# A nanobody against a Neisseria nuclease

The target was a nuclease from Neisseria, possibly a single domain of the full protein. The binding site lay where exposed strands met a helix and its neighboring loops, and the binder was a nanobody (VHH) of 122 residues.

Target sequence: MLTRSAALTALLALTACIDPANHTPQAGWETQQSRPVAHSVYQAAVVGVSDGDTIRVTDLHGQKHKIRMAYIDAPELQQTHGEASRKALAALLEGQSVEVAVFERDRYRREVAQVKLNGRDVNLIQLENGHAWHYVSIARKKQRKADYQAYGSAESSARSERRGLWHAKKPQAPWEFRHEQRQNAQ

Starting nanobody: QVQLAESGGGLVQAGGSLRLSCAASGRTIDKENYGWFRQAPGKERDFVAGINVGGWPFYYADSVKGRFTITRDNYKNTLYLQMDSLKPEDTAVYYCKGNFRGESDLLFIGVWGQGTLVTVSS

Backbone model:
Amino acid sequence: MLTRSAALTALLALTACIDPANHTPQAGWETQQSRPVAHSVYQAAVVGVSDGDTIRVTDLHGQKHKIRMAYIDAPELQQTHGEASRKALAALLEGQSVEVAVFERDRYRREVAQVKLNGRDVNLIQLENGHAWHYVSIARKKQRKADYQAYGSAESSARSERRGLWHAKKPQAPWEFRHEQRQNAQ
Amino acid sequence: QVQLAESGGGLVQAGGSLRLSCAASGRTIDKENYGWFRQAPGKERDFVAGINVGGWPFYYADSVKGRFTITRDNYKNTLYLQMDSLKPEDTAVYYCKGNFRGESDLLFIGVWGQGTLVTVSS
């Protein structure tokens, strides 16, 4: 029974909760990309970073969300540069208030989203600093043209300057790594 | 060069109070988001409380809501964490953190303080 509650009532809630995303993506998410829909946009605290393209957030209502950063693909944690990519994102986002602009939910109930810190697109920053690949197979079909070009340019700049994962001579793409993992598991 | 220095930790009995301070130098404290984190022995570092550039708290961990209060004093360039009704589970090294960036560098660099130990005895 403390007076601390009065100081917290000044928080502004600009939250639109995403619910009830009940459908499984059986048709694949390509089918859903054709809808130019109003995005759910909300403010949230970043409470953890799972890997270089996945974060955990708490919105202003206390609800927890798992965010998959849209149109980028970071090295897997077991892959070369995977932990470095996670650490770079954590250094940037852990303990920050971010804007989450949700495009859709994936089959794992993650919100596929653009994440902004103080107006800056962090998905783009991960590319520019060499901590993720531009996920062109999906982005070519679904990403806004201007963003597609900006993300491609950011990745190209990181490659030419040998930033982050591009310091390696022949870095392995995460989708190639995942393919190897499936073959080894049969 | 931004530096953060925590103080105010110590030994306190359960039910007691402490106020932690985080003095910033090199930049004014009102230009960035700031946060308090803690790390108990053998555990991962936890986000405890956050305050935005406008001076409003935007996060408290469930375990500290109603007991802890984050504030900022722009004239003293200092971030505070008031900790009331302390429990042994609050025993940890407490860190403050701010994010900063250079004009030509797209990397955000988290600046951490050195940490201050809080021990809550039963």

Residues are numbered sequentially along each chain, without an antibody numbering scheme. Every structure and outcome here came from computation, and none from an assay. Each mutant was made from the best design so far, called the current lead, and compared with it.

## Contacts with the helix and the strands

The mutation F108L shortened a CDR3 phenylalanine that rested against L92 in a target helix. The computed result was much weaker binding, and the starting design remained the lead. The mutant could not be placed reliably on the target. Leucine is also hydrophobic, so the size or flat shape of the ring probably mattered in this setting.

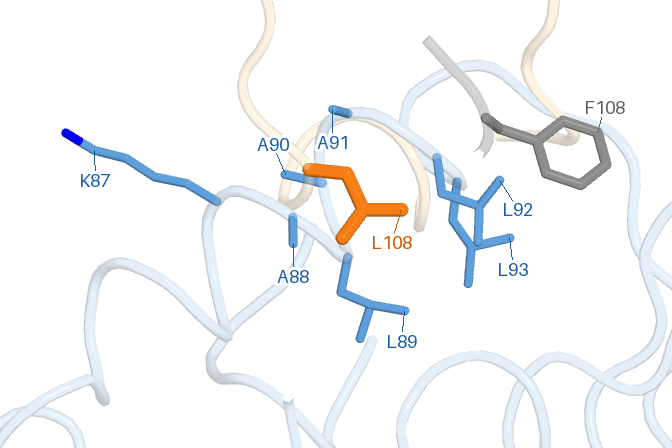
F108L overlaid on the earlier pose near target A91 and L92, with the old side chain gray, the new one orange and target residues blue. Throughout, dashed lines are the polar contacts of just the one model drawn; only those that persist from model to model count as bonds in the text.

In CDR2, F58N replaced a ring that lay across target A45, Q96 and S97. Predicted binding fell sharply, and no dependable binding mode emerged. A small polar amide would be a poor substitute for a broad nonpolar face covering these strands.

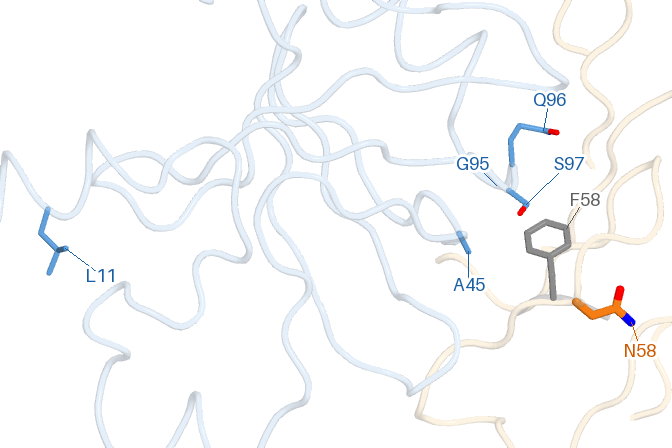
F58N beside target A45, G95, Q96 and S97.

N33R put arginine in place of a CDR1 asparagine that hydrogen-bonded to target Q96. This mutant was modelled as a far worse binder than the current lead, with an uncertain position on the target. Arginine can donate hydrogen bonds, but it may have been too long to use the same partner.

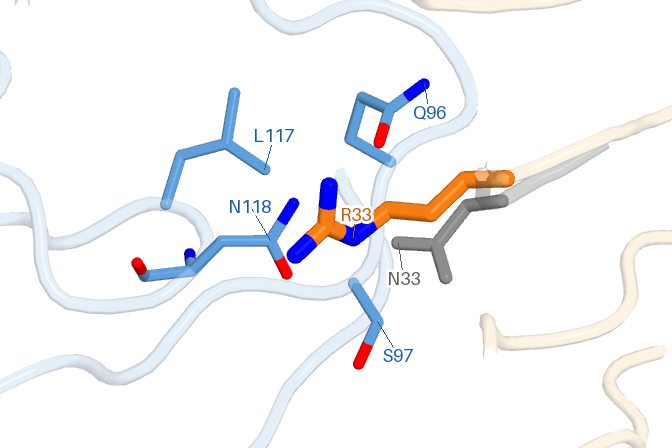
N33R overlaid on the earlier pose near target Q96, S97 and N118.

N33I exchanged the same Q96-bonding asparagine for a branched hydrocarbon. Here the calculation gave much weaker binding and no trustworthy complex. Isoleucine has no side-chain donor or acceptor, and its branching may have fitted this polar spot badly.

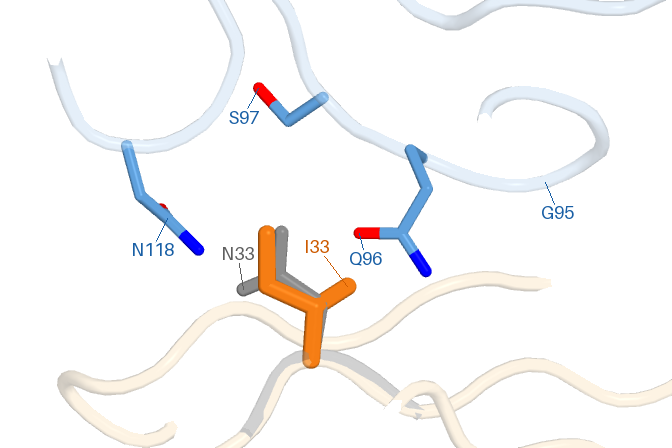
N33I overlaid on the earlier pose near target Q96, S97 and N118.

L107N altered a CDR3 leucine that only grazed target N129. Binding was predicted to drop steeply, and the mutant found no well-defined placement. So slight a contact did not explain the loss, although the leucine may have helped hold CDR3 in shape.

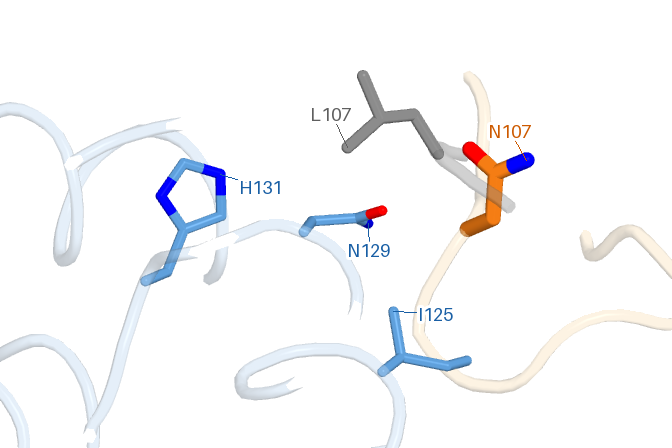
L107N overlaid on the earlier pose near target I125, N129 and H131.

## CDR2 and the CDR3 rim

W56M replaced a CDR2 tryptophan that had no persistent contact with the target. The mutant was a better predicted binder and became the current lead. Methionine formed no lasting contact either, so any benefit was presumably indirect, perhaps through the way CDR2 presented the nearby F58 and Y59.

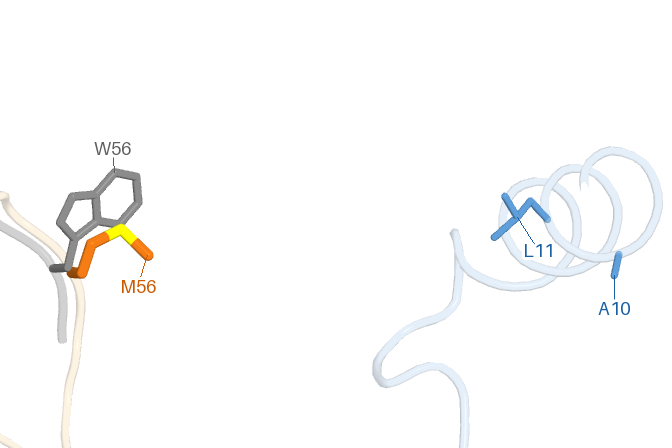
W56M with target A10 and L11.

With M56 in place, F58M substituted a flexible chain for the ring covering target A45, Q96 and S97. Computed binding was much weaker, and the mutation was discarded. The model could not settle on a complex. Methionine kept the position nonpolar, which suggested that hydrophobicity alone could not replace the ring.

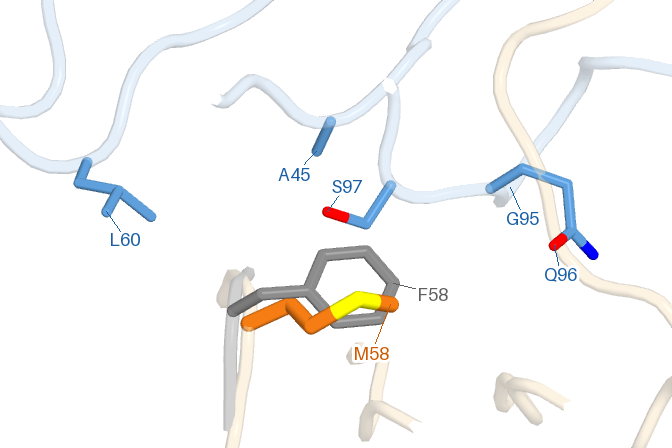
F58M overlaid on the earlier pose near target A45, G95, Q96 and S97.

D105Y changed a CDR3 aspartate that lay against target R120 and made a backbone hydrogen bond with it. Predicted binding stayed about where it was, so the lead kept D105. Tyrosine gave up the R120 contacts and leaned on target I125 instead. The new nonpolar contact may have roughly paid for those it replaced.

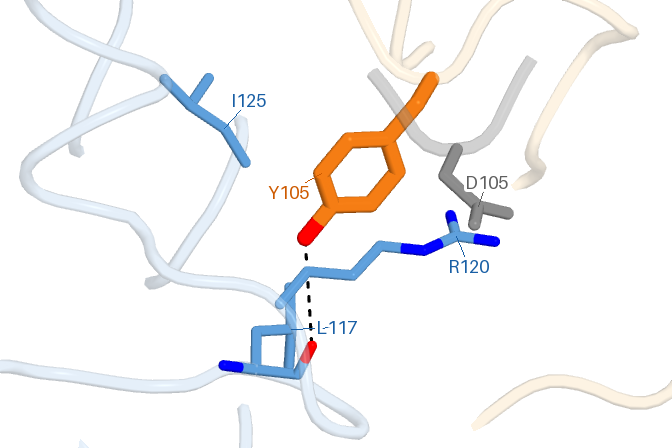
D105Y near target L117, R120 and I125.

F58T placed a short, branched residue where phenylalanine had spanned target A45, Q96 and S97. The mutant was expected to bind far less well than the current lead, and its placement was unreliable. Threonine probably covered too little of the strand surface.

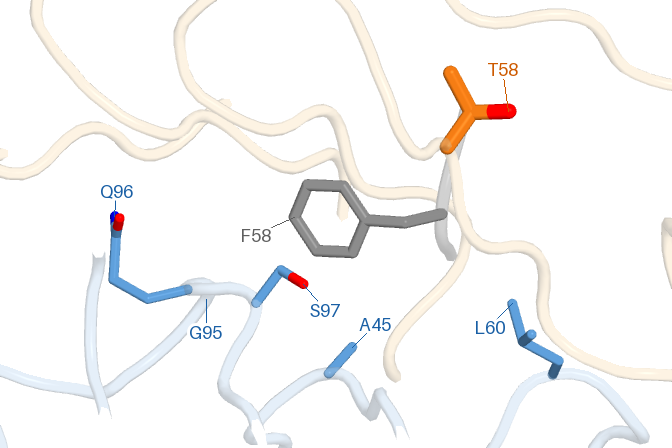
F58T beside target A45, G95, Q96 and S97.

## CDR1 and CDR2 around target Q96

N33Y introduced a large ring at an asparagine that, in the current lead, only brushed target Q96, S97 and N118. The prediction was for much weaker binding, with no credible arrangement of the two proteins. Since the asparagine had no firm hydrogen bond to lose in this model, crowding seemed the likelier cause.

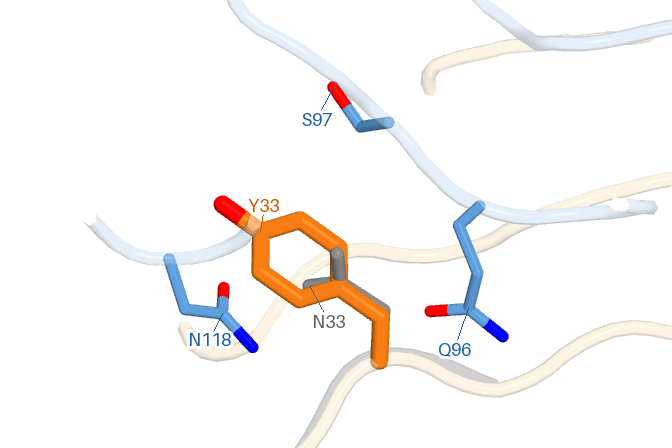
N33Y near target Q96, S97 and N118.

N33K put a long, flexible cation at the same lightly contacting position. Modelled binding went down, and N33 was retained. Lysine hydrogen-bonded to target N118, and framework F37 gained contact with target E94, but binder N99 lost its hydrogen bond to the backbone of target L92. A new bond was therefore no guarantee of improvement. All the replacements tried here were bulkier than asparagine, and lysine may have suffered least because it could bend toward another partner.

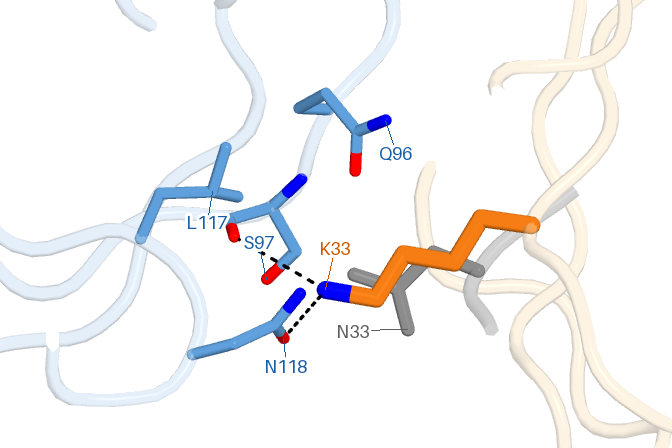
N33K near target Q96, S97, L117 and N118.

Next door in CDR1, Y34M replaced a tyrosine with no consistent target contact. This mutant was predicted to bind better and took over as the current lead, carrying M34 and M56. Methionine also stayed clear of the target, while binder F37 gained contact with target E94. That contact had appeared with N33K too, so it was at most a partial explanation, and a change in the nanobody's internal packing may have contributed.

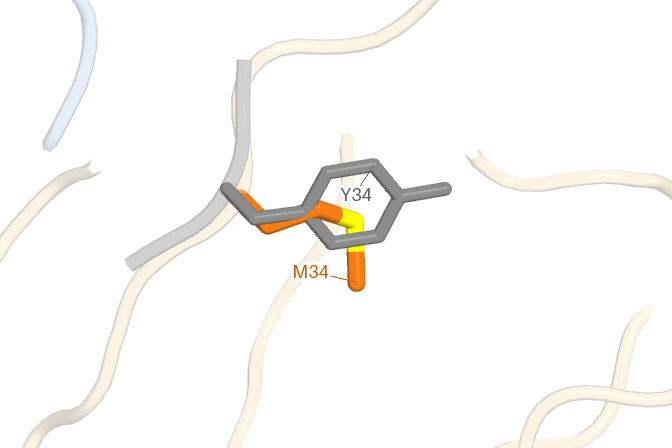
Y34M, with no target residue close enough to be drawn.

F58H put a smaller, polar ring in place of the phenylalanine, which now covered target G95 as well as A45, Q96 and S97. Computed binding was much weaker, and no reliable complex formed in the model. Taken with the asparagine, methionine and threonine mutants, this suggested that the patch needed a side chain that was both flat and nonpolar.

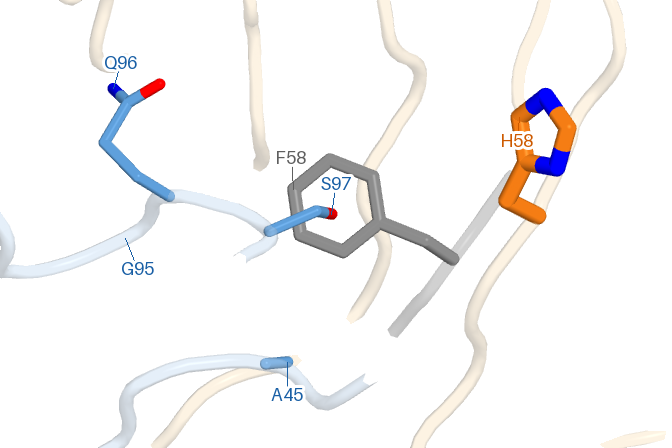
F58H beside target A45, G95, Q96 and S97.

## CDR3 and CDR1 between the R120 loop and the helix

R101F replaced a CDR3 arginine whose positive charge sat close to that of target R120. Predicted binding rose greatly, and the mutant became the current lead. The phenylalanine nestled against target L92, L117 and R120. Binder L106 gained contact with target I125, and binder I109 with target A91 and L92, although binder N99 no longer lay against target Q96. The mutation probably both relieved a repulsion and filled a nonpolar patch, letting more of CDR3 settle onto the target.

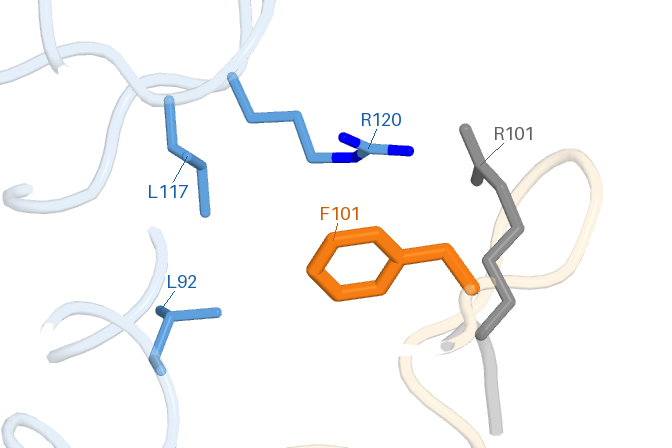
R101F among target L92, L117 and R120.

E32L removed the charge from a CDR1 glutamate that made no sustained contact with the target. The mutant was a far worse predicted binder than the current lead. Leucine made no stable contact of its own. Binder F101 lost its contacts with target L92 and R120, and binder L106 drew away from target I125, while binder N99 returned to target Q96. The glutamate may have supported the position of CDR3, or offered a favorable charge near target R120.

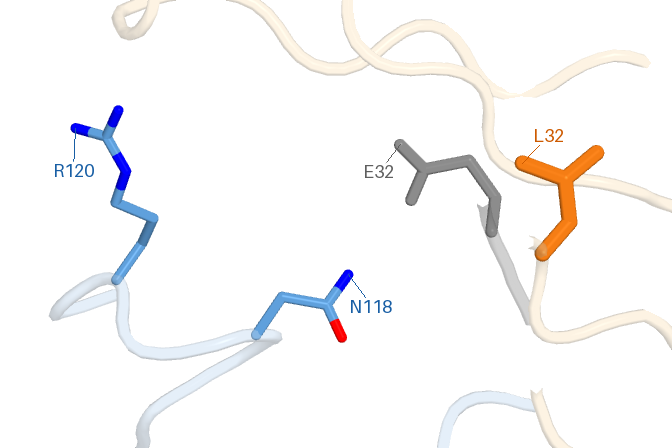
E32L near target N118 and R120.

F101Y added a hydroxyl to the ring lodged among target L92, L117 and R120. Computed binding was essentially unaltered, and the lead kept phenylalanine. Tyrosine lay against R120 and hydrogen-bonded to it, but no longer engaged the leucines. Binder E32 gained a hydrogen bond to target N118, and binder L106 lost target I125. The polar gains apparently balanced the nonpolar losses.

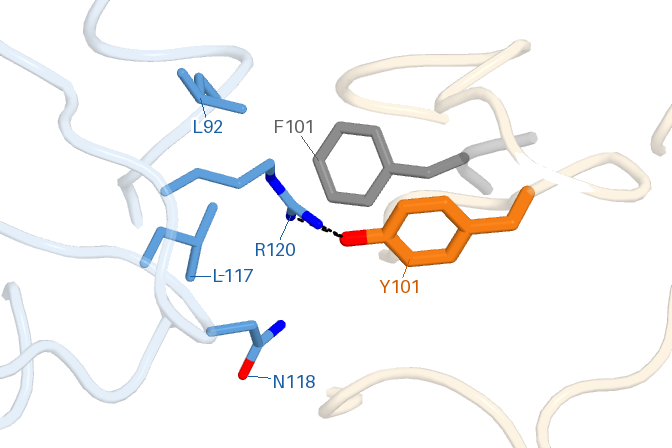
F101Y among target L92, L117, N118 and R120.

F101K put a positive charge in place of the same ring between target L92, L117 and R120. Binding was predicted to fall a long way, and the mutation was not kept. Lysine held no lasting contact with the target. Binder L106 and I109 lost their contacts with target I125, A91 and L92, and binder N99 again lay against target Q96. This nearly reversed the changes seen with R101F, supporting the inference that the site suited an aromatic ring better than a cation.

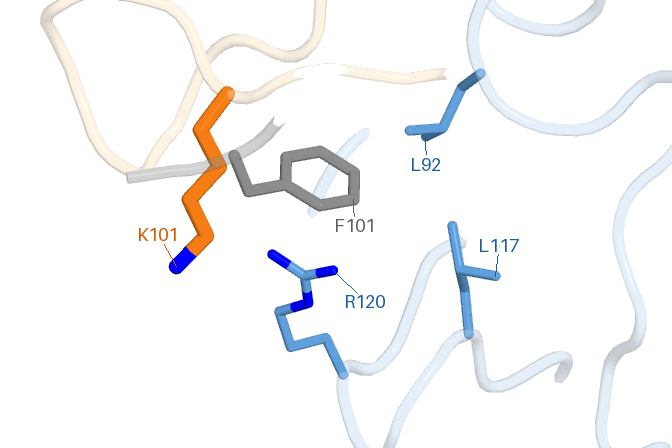
F101K near target L92, L117 and R120.

K97T shortened a CDR3 lysine that lay along target A91 and hydrogen-bonded to the backbone of A91 and E94. The mutant was modelled as a far worse binder, and the lead was unchanged. Threonine did not maintain contact with the target. Also lost were binder N33's hydrogen bond to target Q96, present in this lead, and the contacts of binder L106 with target I125 and binder I109 with target A91. Lysine's long reach probably let it bond to exposed carbonyls at the end of the helix, anchoring the surrounding interface.

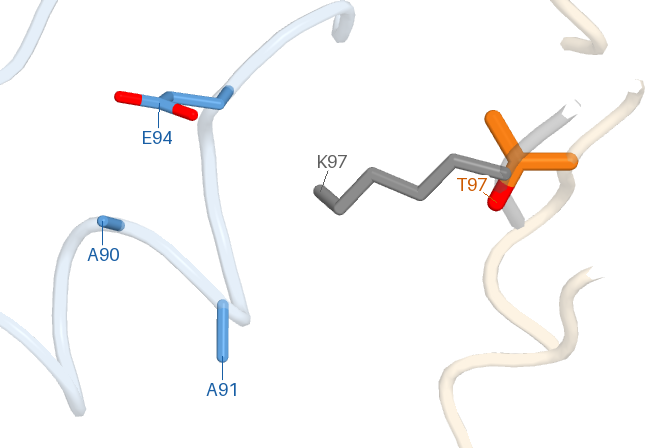
K97T near target A90, A91 and E94.

## What the predictions favor at this site

The best design overall combined Y34M, W56M and R101F. Its interface was modelled with confidence, and it was predicted to bind far better than the starting nanobody.

Final nanobody: QVQLAESGGGLVQAGGSLRLSCAASGRTIDKENMGWFRQAPGKERDFVAGINVGGMPFYYADSVKGRFTITRDNYKNTLYLQMDSLKPEDTAVYYCKGNFFGESDLLFIGVWGQGTLVTVSS

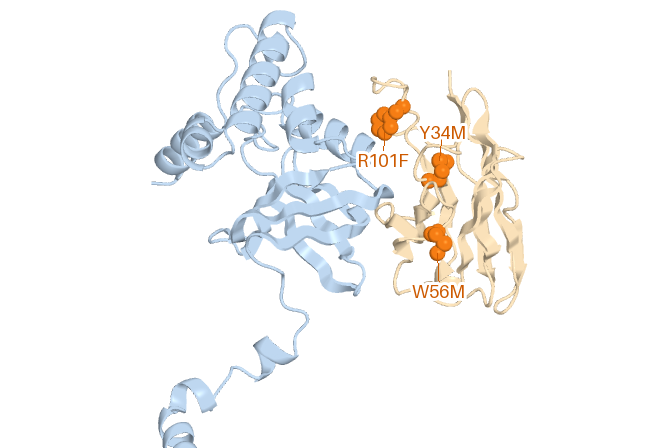
The whole final complex, with the target pale blue, the binder pale orange and the side chains that differ from the start as orange spheres.

On the target's strands, the predictions favored broad aromatic coverage. Binder F58 lay over target A45 and G95 to S97, and none of the smaller, more polar or more flexible replacements could stand in for it. Binder F37, F47 and Y59 extended this surface over target E94, G95, A45 to V47 and T58, although they were never mutated. Beside target Q96, the compact polar N33 was preferred to every bulkier residue tried.

Along the helix, the models favored hydrogen bonds to the target backbone, made by binder K97, N99 and the backbone of G110, with the long lysine preferred to threonine. The patch formed by target L92, L117 and R120 called for an uncharged aromatic ring at binder position 101, either phenylalanine or tyrosine, with L106 and I109 adding nonpolar contacts nearby. Position 105 accepted aspartate or tyrosine.

The predictions argued against a positive charge at binder position 101, extra bulk at 33, and giving up the phenylalanine at 58 or 108. They also argued against treating residues with little target contact as freely replaceable: methionine was favored at binder positions 34 and 56, whereas E32 and L107 were better left as they were.